# Designing a minibinder for a ubiquitin-like domain-containing protein

The target is a ubiquitin-like domain-containing protein from Pseudocrenilabrinae.

Target sequence: MDITITMVSGSHTVSVNPQDTVGSLKIKIQSMLGVDPQRQRLVFINGQKTPLNDDSKPISYYGLQHGSQVSLLVTEPPLPAPIQVTLKNEKGQPSTYDIQPGETVSNFKNRVEKREGVPASQQRLIHESREMQGGKLEDYSVRNHSTIYMTLRLRGG

Starting binder sequence: SSLKERQRRTRMDMLRIAIKLLRSEEDKLDVQLNLILVVIDTRKGDKKGAVRNARKAYKVAEAAKKNSPRLFRMFARNARRLRRLILQ

Predicted starting complex, target first:
Amino acid sequence: MDITITMVSGSHTVSVNPQDTVGSLKIKIQSMLGVDPQRQRLVFINGQKTPLNDDSKPISYYGLQHGSQVSLLVTEPPLPAPIQVTLKNEKGQPSTYDIQPGETVSNFKNRVEKREGVPASQQRLIHESREMQGGKLEDYSVRNHSTIYMTLRLRGG
Amino acid sequence: SSLKERQRRTRMDMLRIAIKLLRSEEDKLDVQLNLILVVIDTRKGDKKGAVRNARKAYKVAEAAKKNSPRLFRMFARNARRLRRLILQ
Repeated sequence: MDITITMVSGSHTVSVNPQDTVGSLKIKIQSMLGVDPQRQRLVFINGQKTPLNDDSKPISYYGLQHGSQVSLLVTEPPLPAPIQVTLKNEKGQPSTYDIQPGETVSNFKNRVEKREGVPASQQRLIHESREMQGGKLEDYSVRNHSTIYMTLRLRGG
Repeated sequence: SSLKERQRRTRMDMLRIAIKLLRSEEDKLDVQLNLILVVIDTRKGDKKGAVRNARKAYKVAEAAKKNSPRLFRMFARNARRLRRLILQ
């Protein structure tokens, strides 16, 4: 049977079987339109607005039939939560930083320079006995509630 | 009619962009649903339904006016243009 999937951007006809689950329909939509199933909200438009909330149910459970109109709403993917870390500066004084997902060591050093007054080139940042010199903070297992130690870089490197 | 469809699509695209700037996920979904209902009603020839749902989308975006006056003005302009295209 054919159903119409309508987005703000346009409409698409999809061929389905009545016993197909809502979850399998979302996978078909992913193949056609590139929208992750977790971002899909499907609403059957039948004089009423019937959300297809249970991915395990067959689409016939919700009363879908040939010619049914289904609205596709798209959510934004959830952003990873920022984490909080503690920096202990060269004097042993703690400060708290909110770390965005994927934040680089270089960008973090610049933020520390602005706040602590230590030039980024002089910062030696250590987490779990590893000096962080490049890449992302997450590459050094920095996570929520981590403590990063700062010492002053001496000559060489 | 091809020109009207292109103009309607342009209004819908601008409204879709404005949806992303709303703060509440519930408001984003509400506006999306109402704009989709405009598409469905227009295809069925239900001009009254299409205008009603365009107004509902506008009212949801109006709630964001205090937080984002520029976003609201962009939304309101495009919603008015969409309603005029529906009624032609």

All structures and effects on binding here are computed, not measured, and reflect a prediction model's judgment of the interface.

1. Problem: The starting binder is the first baseline. Its I36, in helix 2, lies against target T6, M7, V8 and S71. What does I36T do? Solution: The modelled interface improves greatly, and this candidate becomes the baseline. T36 keeps those neighbors and adds a hydrogen bond to target S71. Elsewhere, binder L33 reaches target V43, and binder R43 trades its hydrogen bond to target S11 for packing. A small side chain with a hydroxyl probably suits this partly polar spot.

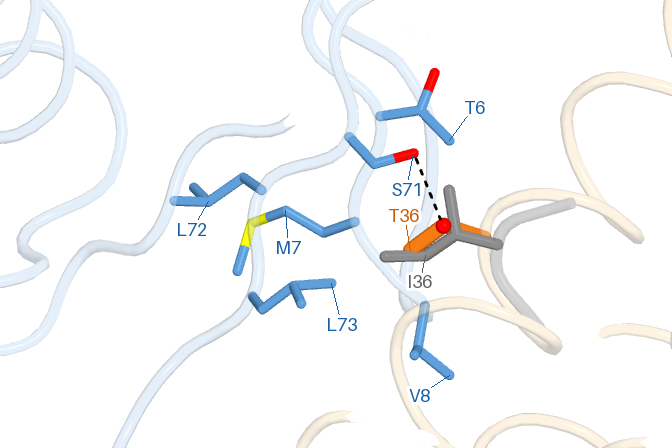
Binder mutation I36T, with the old side chain in gray, the new one in orange, and target residues including T6, M7, V8 and S71 in blue. In every panel, a dashed line is a polar contact in that particular model; the text goes by what most predictions agree on, which may be fewer bonds.

2. Problem: Binder Q7, in helix 1, has no lasting target contact, while K28, in helix 2, grazes target E76. How do Q7R and K28R fare together? Solution: Predicted affinity decreases, so the baseline stands. R28 hydrogen-bonds to the backbone of target E76 and meets P78, but binder L33 loses target K49. New contacts need not bring a net gain, and neither mutation can be blamed separately.

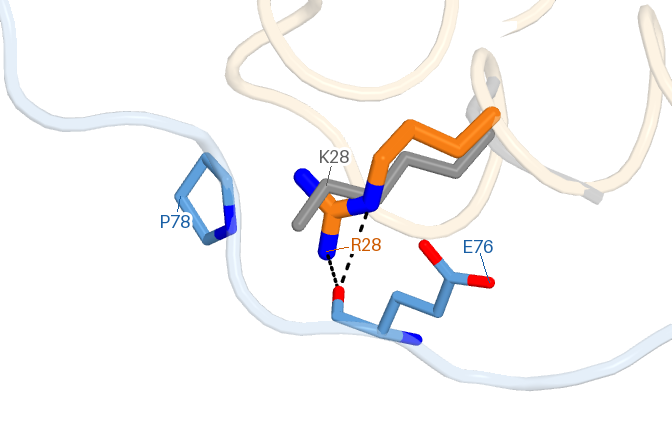
Binder mutation K28R beside target E76 and P78, with the old binder overlaid on the new pose.

3. Problem: Binder K20, in helix 1, does not steadily touch the target, whereas I40, in helix 2, rests on target T6 and Q69. What follows from K20N with I40N? Solution: The candidate is far less likely to bind, by the model, and is dropped. It cannot be placed reliably on the target, so its contacts are unknown. Losing the nonpolar packing of I40 is a plausible cause, though K20N may contribute.

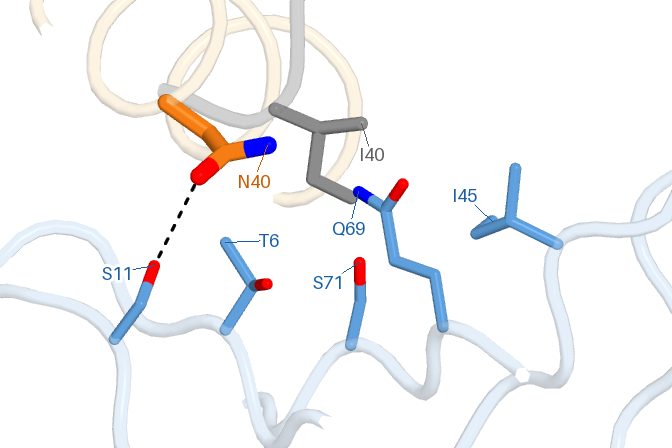
Binder mutation I40N, shown with target T6, I45, Q69 and S71.

4. Problem: Binder L37, in helix 2, leans on target I45. What if L37A is combined with K20L, at a position with no regular target partner? Solution: The pair is computed to be unfavorable and is not kept. A37 only skims target K49 and S71. Binder N34 and R43 gain hydrogen bonds to target K49 and T6, and binder I40 reaches target I45, but binder L35, T36 and R43 lose packing against target V8, S71 and S11, respectively. Alanine may be too short to support the original fit, although its effect is not isolated.

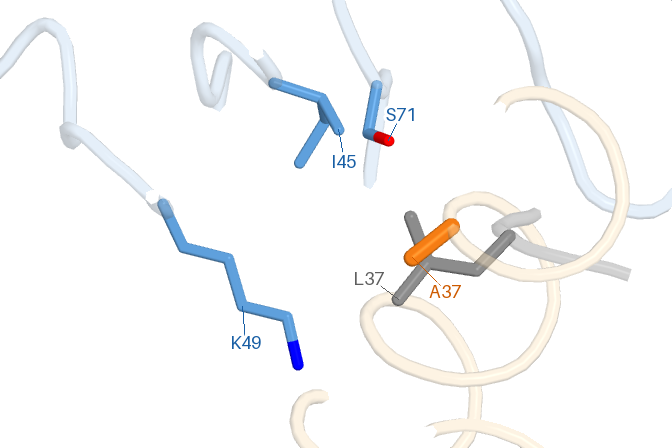
Binder mutation L37A near target I45, K49 and S71.

5. Problem: Binder R43, in helix 2, sits against target S11. How does R43L compare? Solution: Predicted affinity is essentially unchanged, and the baseline keeps R43. L43 scarcely reaches target S11, and binder M12 loses contact with target V8. Arginine's positive charge seems dispensable here.

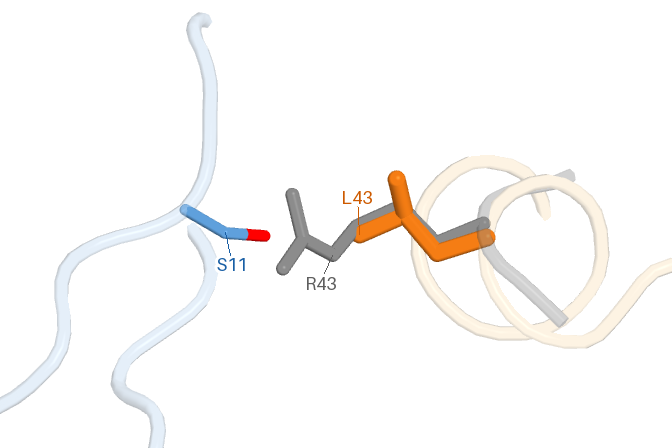
Binder mutation R43L next to target S11.

6. Problem: Binder M12, in helix 1, touches target V8. What is the effect of M12V? Solution: The modelled interface deteriorates, so M12 stays. V12 still touches target V8, so the contacts alone do not explain the result. Methionine's longer, flexible chain may fit more closely, and valine is generally less comfortable in a helix.

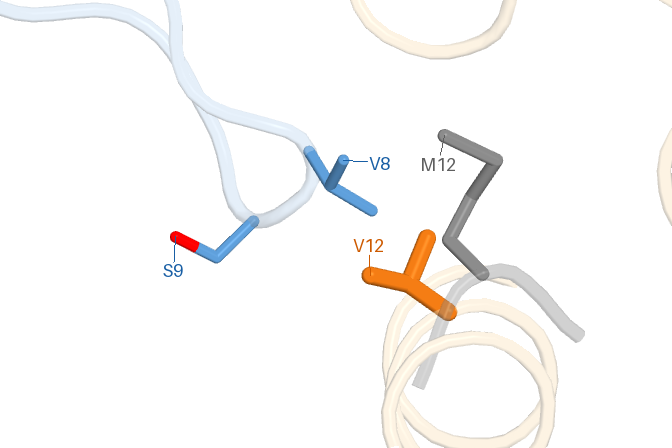
Binder mutation M12V with target V8 and S9.

7. Problem: Binder T36 nestles among target T6, M7, V8 and S71, hydrogen-bonding to the last. What happens with T36N? Solution: This mutation is predicted to diminish binding and is set aside. N36 keeps the bond to target S71 and packing against T6 and M7, and adds hydrogen bonds to the backbone of target T6, V8 and L72. However, binder Q32 loses target V8, and binder L33 loses target V43. The larger amide may disturb nearby packing and cost more to bury than its bonds repay.

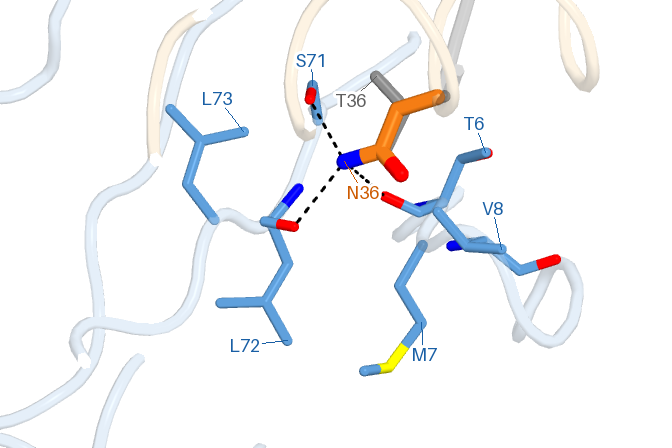
Binder mutation T36N among target T6, M7, V8, S71 and L72.

8. Problem: In helix 2, binder L35 contacts target V8, and binder I40 contacts target T6 and Q69. What do L35N and I40S do together? Solution: Predicted affinity decreases sharply, and the baseline is retained. The model finds no dependable bound arrangement. Making both side chains polar probably removes needed hydrophobic packing, but their separate shares are unknown.

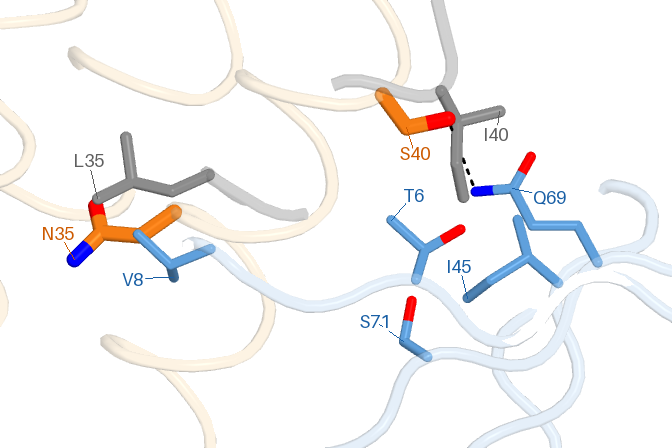
Binder mutations L35N and I40S, shown with target T6, V8 and Q69.

9. Problem: Binder K20 has no consistent partner on the target. What comes of K20Y alone? Solution: The candidate is less likely to bind, by the model, so K20 remains. Y20 finds no partner either, and binder M12 slips off target V8. The effect may be indirect, perhaps through the placement of helix 1. It also cautions against blaming candidates 3 and 4 wholly on their helix 2 mutations.

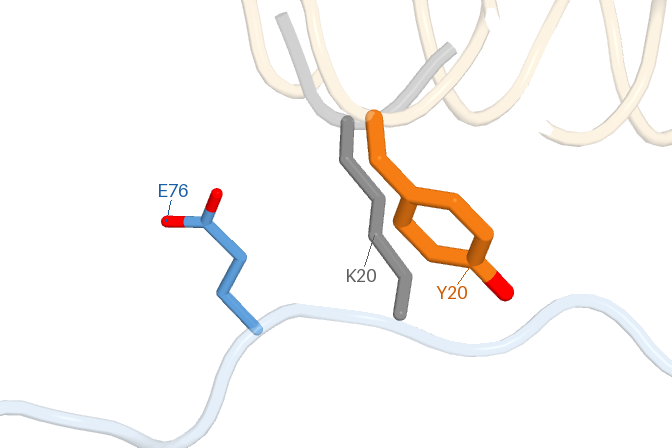
Binder mutation K20Y, shown with target E76.

10. Problem: Binder I40 lies across target T6 and Q69. How does I40Q fare? Solution: The mutation is computed to be unfavorable and is not adopted. Q40 still touches target T6 and forms a hydrogen bond to S71, but loses Q69. The polar bond apparently cannot replace isoleucine's nonpolar fit.

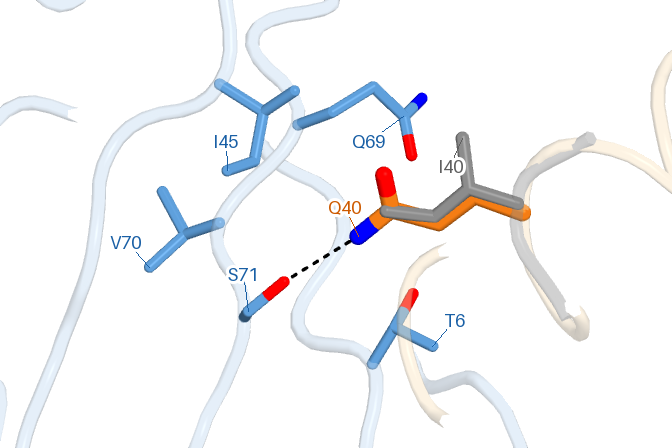
Binder mutation I40Q near target T6, Q69 and S71.

11. Problem: Binder R16, in helix 1, rests against target V8. What does R16W do? Solution: The modelled interface holds about level, and the baseline keeps R16. W16 rests against the same valine. Arginine's hydrocarbon stem and tryptophan's ring seem to serve similarly here.

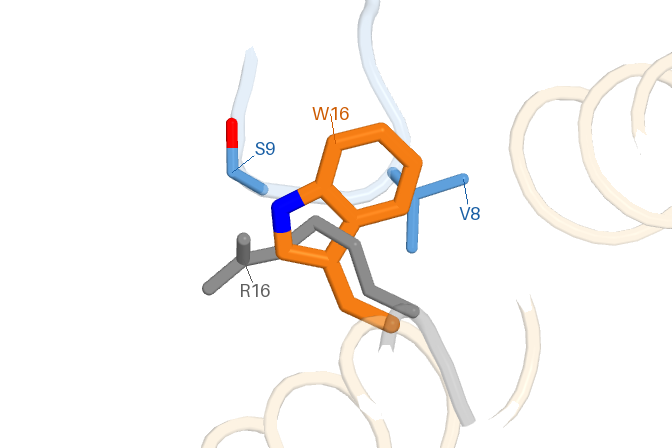
Binder mutation R16W beside target V8 and S9.

12. Problem: Binder T36 combines a hydrogen bond to target S71 with packing against target T6, M7, V8 and S71. What is the result of T36S? Solution: Predicted affinity stays about the same, and T36 is retained. S36 preserves the hydrogen bond and packing against target T6 and M7, while giving up the rest. Taken with the isoleucine and asparagine variants, this suggests that small size and a hydroxyl matter more than threonine's methyl group.

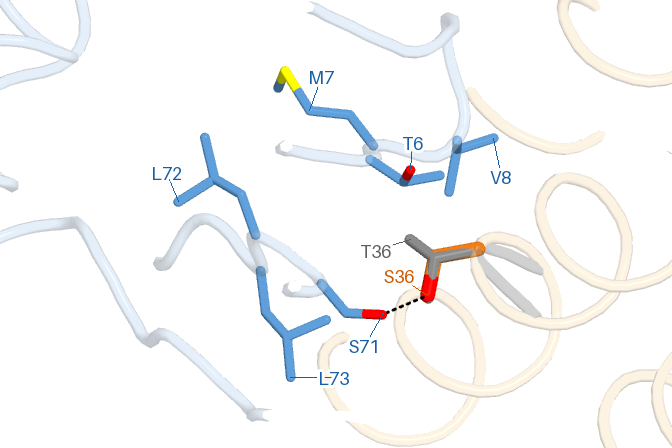
Binder mutation T36S among target T6, M7, V8 and S71.

13. Problem: Binder E25, in helix 2, touches target T75 and hydrogen-bonds to the backbone of target E76, while binder L37 contacts target I45. What follows from E25D with L37K? Solution: The modelled interface deteriorates markedly, and both mutations are discarded. D25 has no stable hold on the target, and K37 only brushes I45. Binder Q32 and I40 gain packing against target V74 and I45, and binder K56 is no longer near the like-charged target K49, yet these shifts do not compensate. Aspartate may be too short and lysine too polar, and either could dominate.

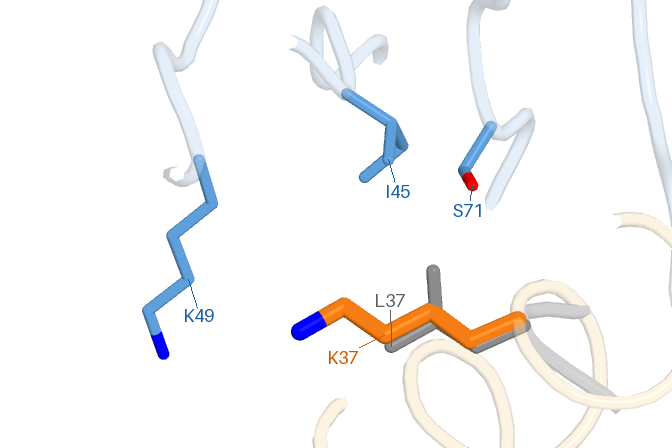
Binder mutation L37K near target I45, K49 and S71.

14. Problem: Binder I40 has target T6 and Q69 as neighbors. What happens with the aromatic mutation I40F? Solution: It is predicted to diminish binding greatly, so I40 stays. F40 touches target Q69 but loses T6. Since glutamine also fares worse than isoleucine, this position probably depends on shape as well as nonpolar character.

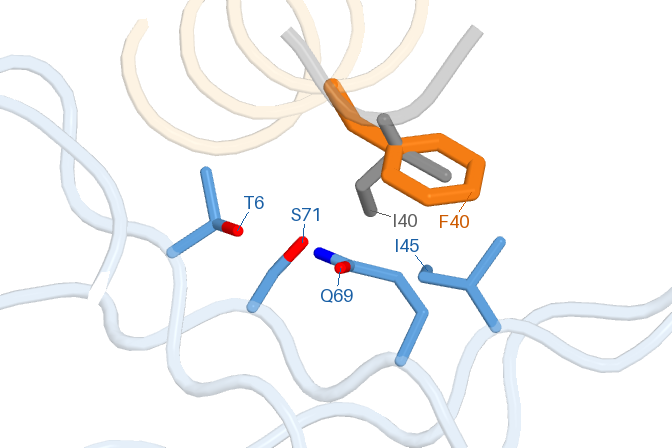
Binder mutation I40F with target T6, I45, Q69 and S71.

15. Problem: Binder I19, in helix 1, makes no persistent target contact, and binder R43 lies against target S11. How do I19K and R43E fare together? Solution: Predicted affinity increases greatly, and this candidate becomes the baseline. K19 forms a salt bridge with target E76, and E43 hydrogen-bonds to target S11. In helix 1, binder R8 and M12 now touch target S9, and binder R11 hydrogen-bonds to the backbone of target V8, though binder R16 loses that valine. The salt bridge may help seat helix 1, but neither mutation can be credited alone.

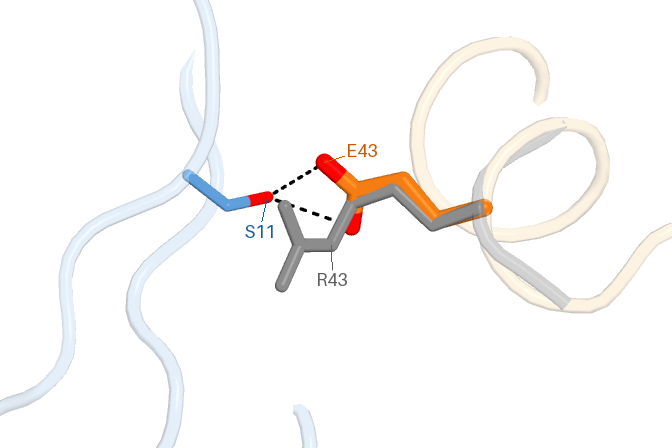
Binder mutation R43E next to target S11.

The best design overall is candidate 15, which carries I19K, T36 from the I36T mutation, and R43E. Its interface is confidently predicted and is computed to be far more favorable than the starting one.

Final binder sequence: SSLKERQRRTRMDMLRIAKKLLRSEEDKLDVQLNLTLVVIDTEKGDKKGAVRNARKAYKVAEAAKKNSPRLFRMFARNARRLRRLILQ

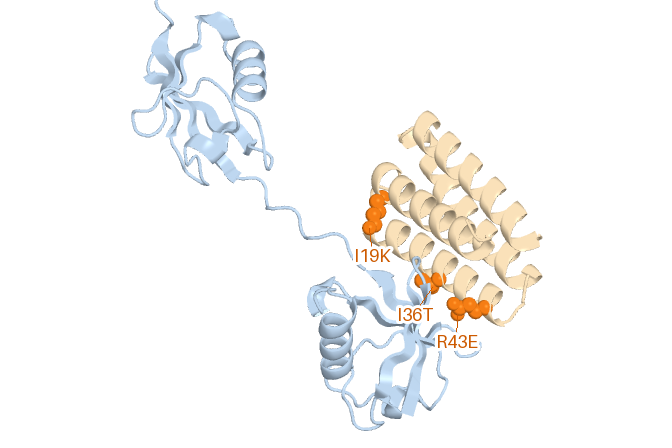
The whole final complex, with the target in pale blue, the binder in pale orange and the side chains that differ from the start as orange spheres.

The predictions favor a binder whose helix 2 lays mostly nonpolar side chains across the target's strands and adjoining loops. Binder L29 and L33 cover target L73, binder L35 meets target V8, binder L37 meets target I45, and binder V39 and I40 cover target T6. Position 40 does best with isoleucine among the residues tried, while position 36 favors a small hydroxyl side chain, threonine or serine, bonded to target S71. From helix 1, methionine is preferred to valine at position 12, facing target V8.

Around this core, the favored design places polar partners: binder E25 and Q32 for the backbone of target E76 and V74, and, supported only as a pair, binder K19 for target E76 and binder E43 for target S11. The predictions argue against isoleucine or asparagine at binder position 36, polar or aromatic replacements at 40, and tyrosine at 20. With less certainty, because the mutations came in pairs, they also discourage shortening E25 or giving up the leucines at 35 and 37. Extra hydrogen bonds that come at the cost of core packing tend to lower predicted affinity.